# Substitutions in a minibinder against aphid Protein takeout

The starting design is a 68-residue minibinder that lays its long second helix across strands and helices of the target, Protein takeout from Aphidinae.

Target sequence: MSIESEAQKPIILQGLYEMNGQILILPIVGNGRCKINLEDFKLTGILQMTQLLKNGSIFLEIQDLSWKFTTSRINIKFDNLFNGNKVLGNHMNNFLNENWRELFDEMQSGFEQALSSTFIGIIQQFLNQVPLKQIFND

Starting binder: DRELREKIRRRAEEFMREFEEAEGDGERQMEAIKQVMLDIVIIRAMHLLKEIPREIFEIVARLAGGKQ

Predicted starting complex, target first:
Amino acid sequence: MSIESEAQKPIILQGLYEMNGQILILPIVGNGRCKINLEDFKLTGILQMTQLLKNGSIFLEIQDLSWKFTTSRINIKFDNLFNGNKVLGNHMNNFLNENWRELFDEMQSGFEQALSSTFIGIIQQFLNQVPLKQIFND
Amino acid sequence: DRELREKIRRRAEEFMREFEEAEGDGERQMEAIKQVMLDIVIIRAMHLLKEIPREIFEIVARLAGGKQ
């Protein structure tokens, strides 16, 4: 079973960040606000389920849930990168925004996997209390 | 994380109420499912926000190192 959802507005992630790392010989440091916008976000959940007979009624049990999501654009801004060095900070932010697709592709599978177990718990708890007949009785 | 679990629990309770109130209306029930899917993504993404910057810069390091 496949369920698709589309965000009606950009998804905006913003908050405080702290970074202390390194790329080759270049220290990457920063501490401040960050904002990440995802435009035209679409989410598809692919559910694989089996039927179980319990007390004369048929119930659904989730065997697998995979997430697929796409976005048309990610906008990224980190404030105060390189301890406020505006030249380095602007160059890094420009690089992130020029390479947003590669960033999304690299992060996508890990995020999709982290979501699966959380969502399965919610839906399975519901499905355990509602017979199949009630779910498709529309 | 206790805060994350609490937010997810509250959203799941809202979903269950929305789904039960839409009994007999398959379109409303499907809409409730679609909306809880989006809301869970947002809740988890916001709680991973401090980790997302580190992951981004780790990817940048790999790209700069010649792995694309």

The interface is largely hydrophobic, and the binder's first helix adds contacts with target Thr118, Ile122 and Phe126. All structures and outcomes here come from computation, not laboratory measurement. Each round alters the incumbent, the best binder so far, and substitutions carry forward only when the variant replaces it.

## Round 1: A45V

Binder Ala45 sits against target Leu13 and Phe111. What does valine do here?

It is predicted to impair binding, and the binder cannot be placed reliably. The site probably lacks room for a branched side chain.

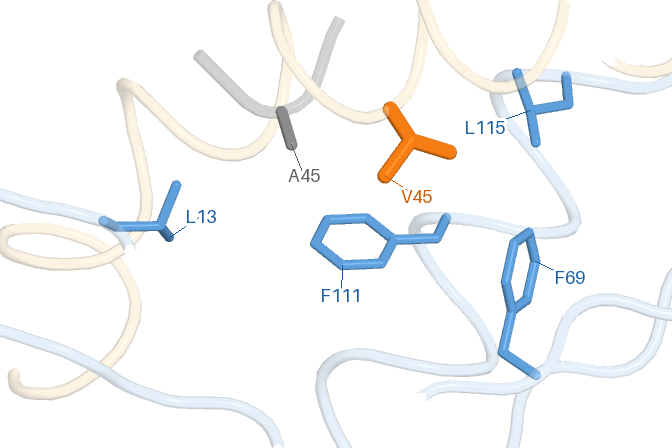
A45V, with the old side chain gray, the new one orange, and target Leu13, Phe69, Phe111 and Leu115 blue. Dashes in these pictures mark polar contacts in a single prediction; some don't hold up in repeat predictions, and the text doesn't count them.

## Round 2: L63M

Binder Leu63 rests on target Glu102. How does methionine compare?

Predicted binding is about the same. Methionine meets target Phe95 and Asn99 instead, apparently an even trade.

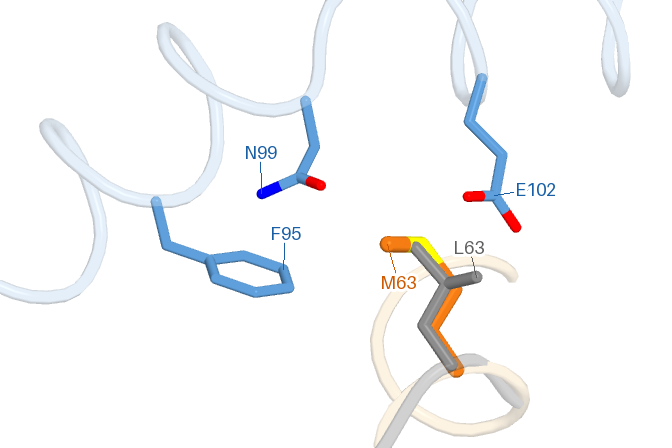
L63M with target Phe95, Asn99 and Glu102.

## Round 3: F15S

Binder Phe15 has no consistent target contact. What follows from serine?

The variant is a far poorer predicted binder, with no dependable pose. Target contacts do not explain this; the ring may support the binder's own fold.

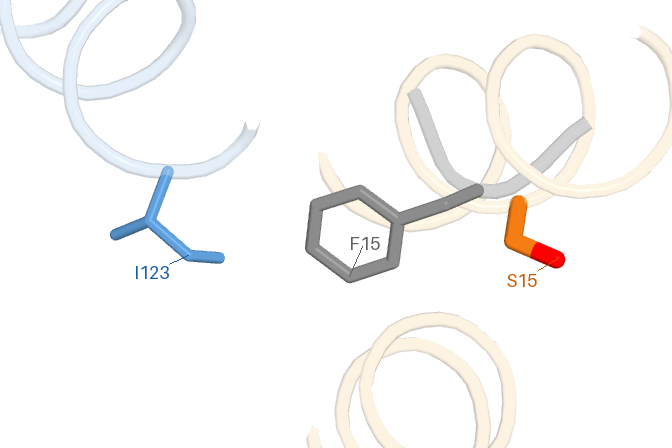
F15S overlaid on the earlier pose, with target Ile123.

## Round 4: R62V

Binder Arg62 forms a salt bridge with target Glu106. How does valine fare?

It is expected to hurt. Placement becomes uncertain, plausibly because a short, neutral side chain cannot keep the charge pair.

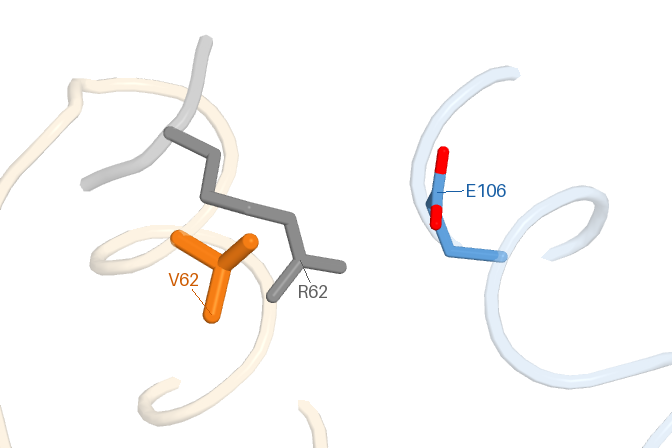
R62V with target Glu106.

## Round 5: L38A/I42M

Binder Leu38 lies on target Ser5 and Ala7, while binder Ile42 grazes target Ile11. What do alanine and methionine do together?

Predicted binding hardly changes. The pose shifts, with the alanine brushing target Ser5 and the methionine skimming target Ala7 and Leu43. Gains and losses elsewhere may cancel, and neither substitution's effect is isolated.

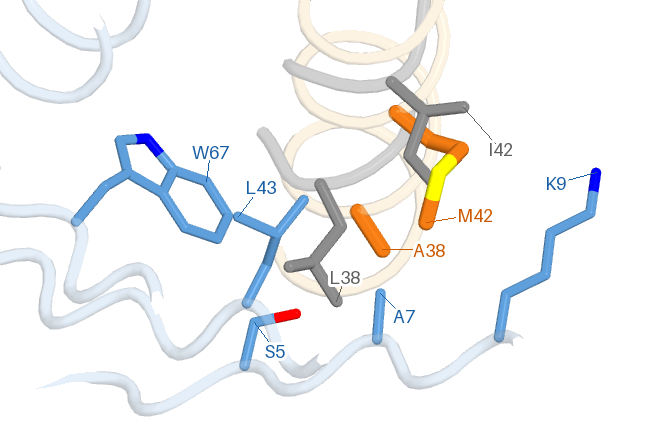
L38A/I42M, with the old binder overlaid on the new pose, near target Ser5, Ala7 and Leu43.

## Round 6: M46I

Binder Met46 touches target Leu13. What happens with isoleucine?

This is predicted to impair binding. No reliable pose emerges; branching near the backbone may fit badly against this target strand.

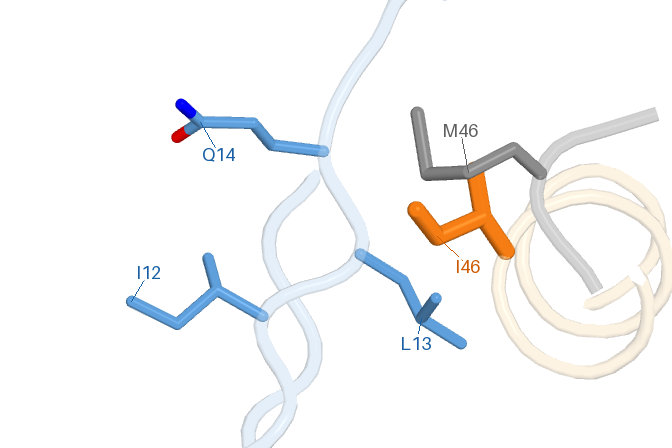
M46I overlaid on the earlier pose, with target Ile12, Leu13 and Gln14.

## Round 7: L38F

Binder Leu38 contacts target Ser5 and Ala7. How does phenylalanine compare?

It makes a poorer predicted binder, whose position is unresolved. Since alanine is tolerated alongside I42M, excess bulk is the likely problem.

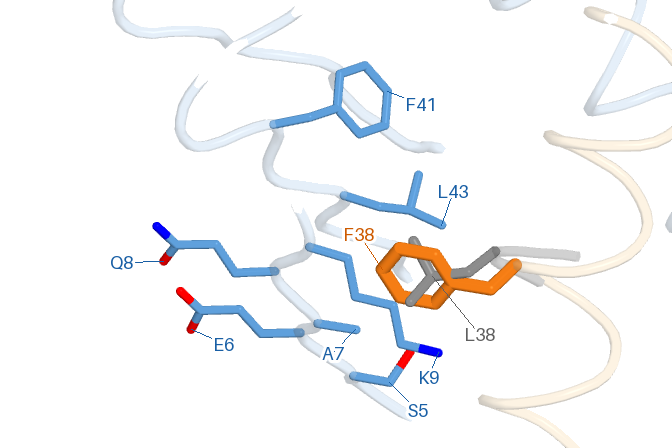
L38F with target Ser5, Ala7, Phe41 and Leu43.

## Round 8: M46Q

Binder Met46 leans on target Leu13. What does glutamine do?

It is predicted to improve binding, and this variant becomes the incumbent. Glutamine keeps that contact and hydrogen-bonds to the backbone of target Gln14. It seems to combine methionine's reach with a polar tip suited to the strand.

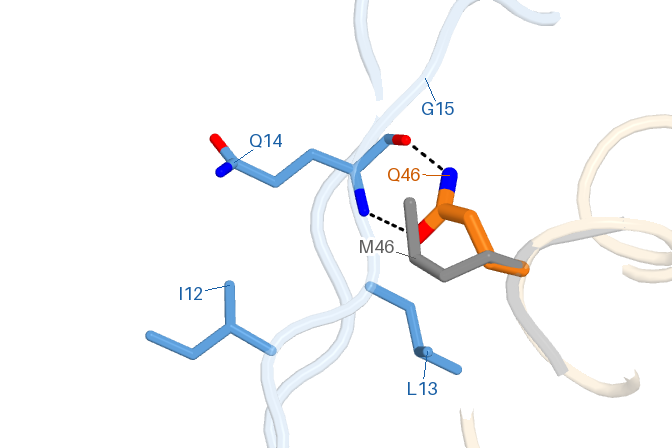
M46Q with target Leu13, Gln14 and Gly15.

## Round 9: Q46T

Binder Gln46 touches target Leu13 and bonds to the target's Gln14 backbone. How does threonine fare?

The substitution is expected to hurt. The hydrogen bond disappears and target Leu13 is only grazed. Threonine is polar but probably too short, and it branches early, as isoleucine does.

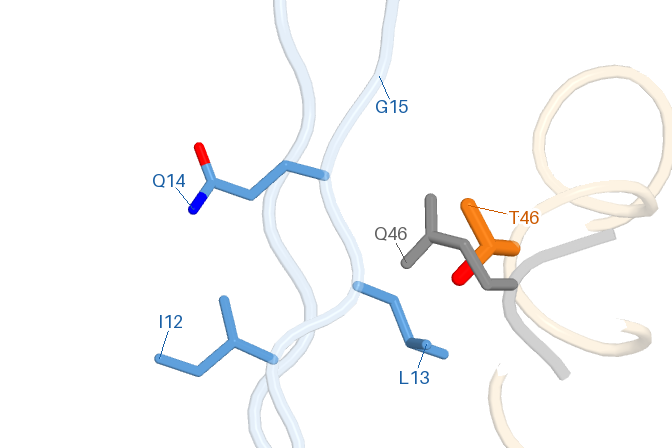
Q46T with target Leu13, Gln14 and Gly15.

## Round 10: E13D

Binder Glu13 makes no lasting target contact. What follows from aspartate?

Predicted binding stays level. Aspartate keeps the charge and likewise lacks a regular partner, so the interface presumably feels little difference.

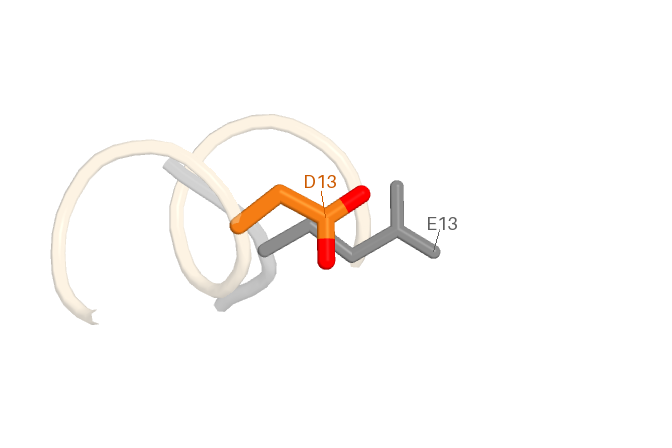
E13D, with no target residue near enough to draw.

## Round 11: K34I

Binder Lys34 lies along target Glu4 and Ser5, with a backbone hydrogen bond to the latter. What happens with isoleucine?

The result is a poorer predicted binder. Isoleucine meets target Glu6 and Ala7 without that bond, and binder Met37 loses target Ile3 and Leu43. A new salt bridge from binder Asp39 to target Lys9 apparently cannot compensate.

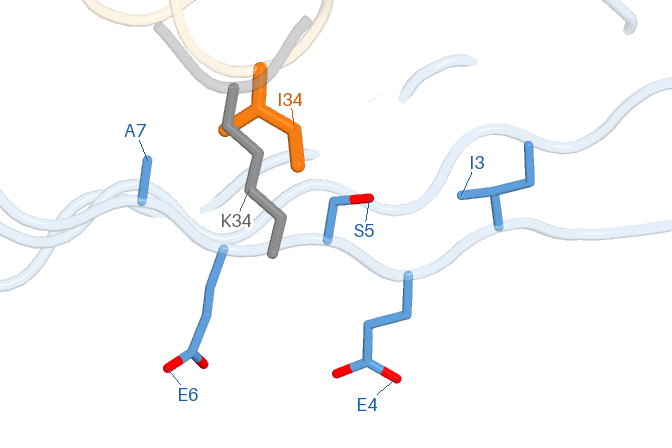
K34I with target Ile3 through Ala7.

## Round 12: M37Y

Binder Met37 nestles among target Ile3, Leu43, Trp67 and Phe119. How does tyrosine compare?

It is predicted to impair binding severely, leaving no trustworthy pose. A rigid ring with a polar hydroxyl probably overfills this hydrophobic pocket.

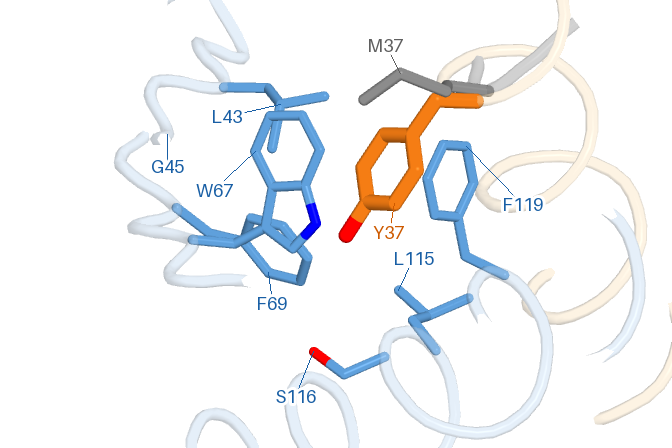
M37Y with target Leu43, Trp67 and Phe119.

## Round 13: E21A/P53V

Binder Glu21 has no regular target partner, while binder Pro53 touches target Tyr17 and Phe78. What do alanine and valine do together?

The pair is expected to help, and both enter the incumbent. Valine keeps the aromatic contacts, alanine stays unengaged, and binder Lys34 exchanges its bond to target Ser5 for one to the target's Glu6 backbone. Removing proline may regularize the helix, but neither substitution can be credited alone.

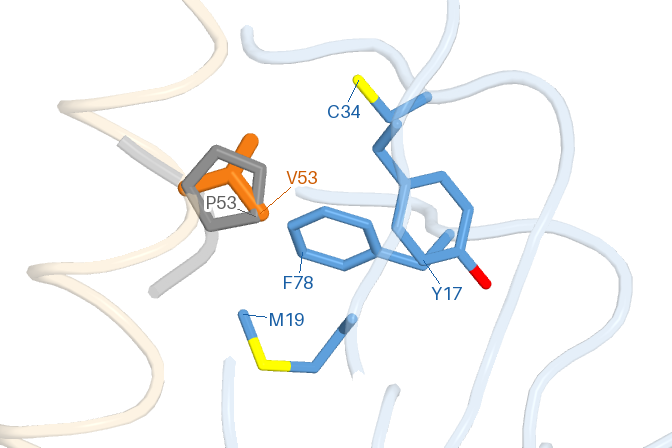
P53V with target Tyr17, Met19, Cys34 and Phe78.

## Round 14: I8W

Binder Ile8 rests against target Thr118 and Ile122. What does tryptophan do?

Little change in binding is predicted. The ring only skims target Ile122, and target Phe126 trades binder Phe15 and Met16 for binder Ile33, suggesting an adaptable region.

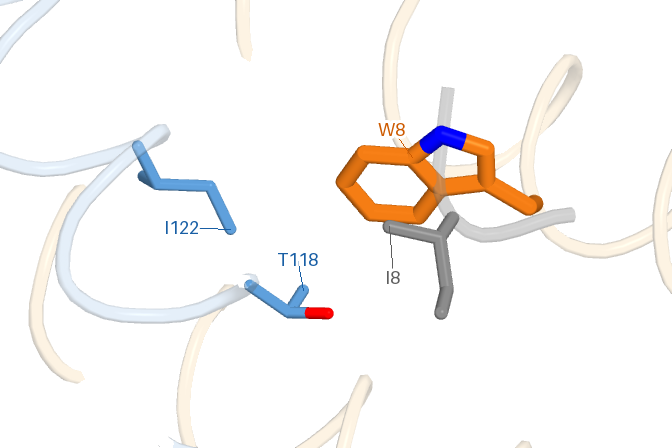
I8W with target Thr118 and Ile122.

## Round 15: M37V

Binder Met37 now contacts target Trp67, Phe119 and Ile123. How does valine fare?

It gives a comparable predicted binder. Valine reaches target Leu43, Trp67 and Phe119, so the pocket seems to accept a smaller aliphatic group more readily than tyrosine.

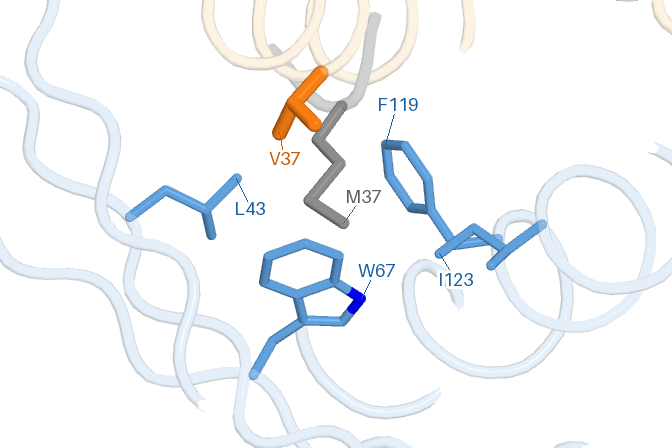
M37V with target Leu43, Trp67, Phe119 and Ile123.

## Round 16: L63R

Binder Leu63 now touches target Phe95 and Glu102. What happens with arginine?

Arginine is predicted to improve binding and joins the incumbent. It forms a salt bridge with target Glu106, as binder Arg62 does. Charge pairing probably supplies what methionine cannot, although first-helix contacts also rearrange.

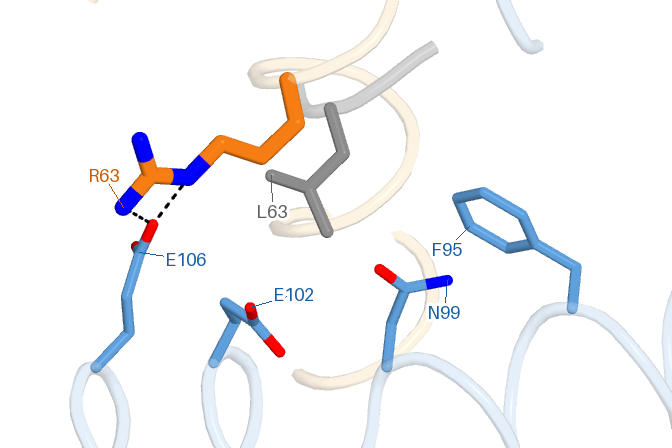
L63R with target Phe95, Glu102 and Glu106.

## Round 17: I40A

Binder Ile40 presses against target Leu115 and Phe119. What follows from alanine?

It is expected to hurt greatly. Alanine makes only glancing contact with those residues and target Ile122, likely leaving a hydrophobic gap.

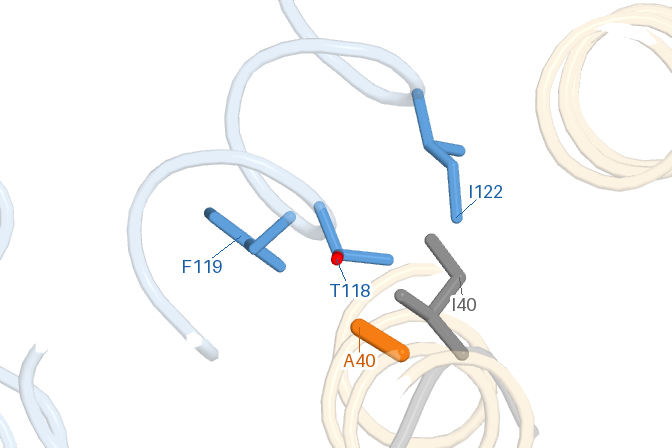
I40A, with the old binder overlaid on the new pose, near target Thr118, Phe119 and Ile122.

## Round 18: I56V

Binder Ile56 sits on target Leu103 and Met107. How does valine compare?

This is a far poorer predicted binder. Valine keeps both partners, so its contacts do not explain the large drop. Losing a methyl group may loosen packing, and the distant first helix also changes contacts.

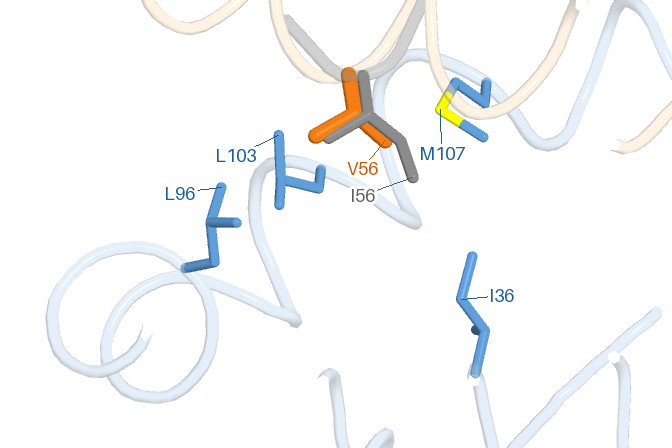
I56V with target Ile36, Leu96, Leu103 and Met107.

## Round 19: R9Q

Binder Arg9 has no persistent target contact. What does glutamine do?

Predicted binding is essentially unchanged. Glutamine finds no partner either, suggesting that this charge matters little.

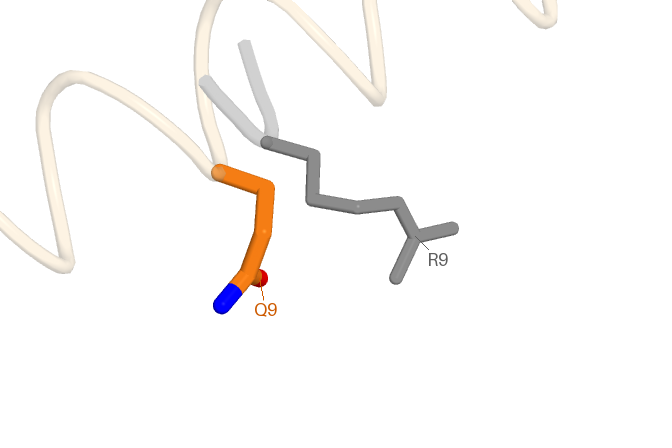
R9Q, with no target residue near enough to draw.

## The design with E21A/M46Q/P53V/L63R

The last incumbent is the overall best, a far better predicted binder than the start, with a confidently modelled interface.

Final binder: DRELREKIRRRAEEFMREFEAAEGDGERQMEAIKQVMLDIVIIRAQHLLKEIVREIFEIVARRAGGKQ

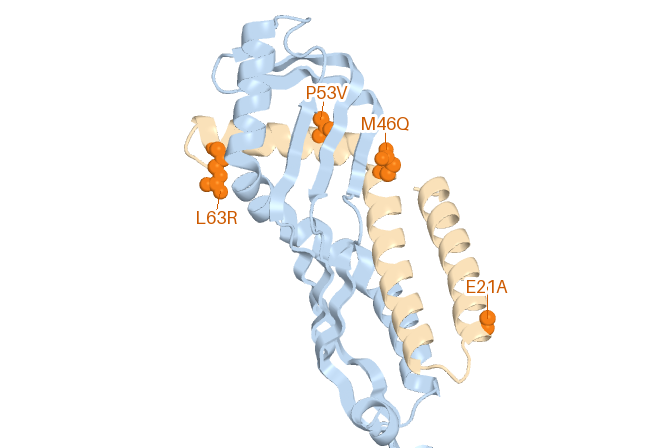
The final complex, with the target pale blue, the binder pale orange and E21A/M46Q/P53V/L63R as orange spheres.

## What this target wants from a binder

The predictions favor a closely fitted hydrophobic face on the second helix. Binder positions 40 and 56 prefer isoleucine to the smaller replacements tried, the former against target Leu115 and Phe119, the latter against target Leu103 and Met107. Binder position 37 accepts methionine or valine, and 45 suits alanine. Binder Leu49 and Phe57 also pack extensively but are untested.

Polar contacts complete the predicted fit: binder Lys34 along the target's first strand, binder Gln46 reaching the backbone of target Gln14, and binder Arg62 and Arg63 pairing with target Glu106. Valine at binder position 53 is favored together with alanine at 21.

In the binder, the predictions argue against tyrosine at 37, phenylalanine at 38, side chains branched near the backbone at 34, 45 and 46, and loss of the charge at 62. They also favor keeping binder Phe15, which matters even when it has no consistent contact with the target.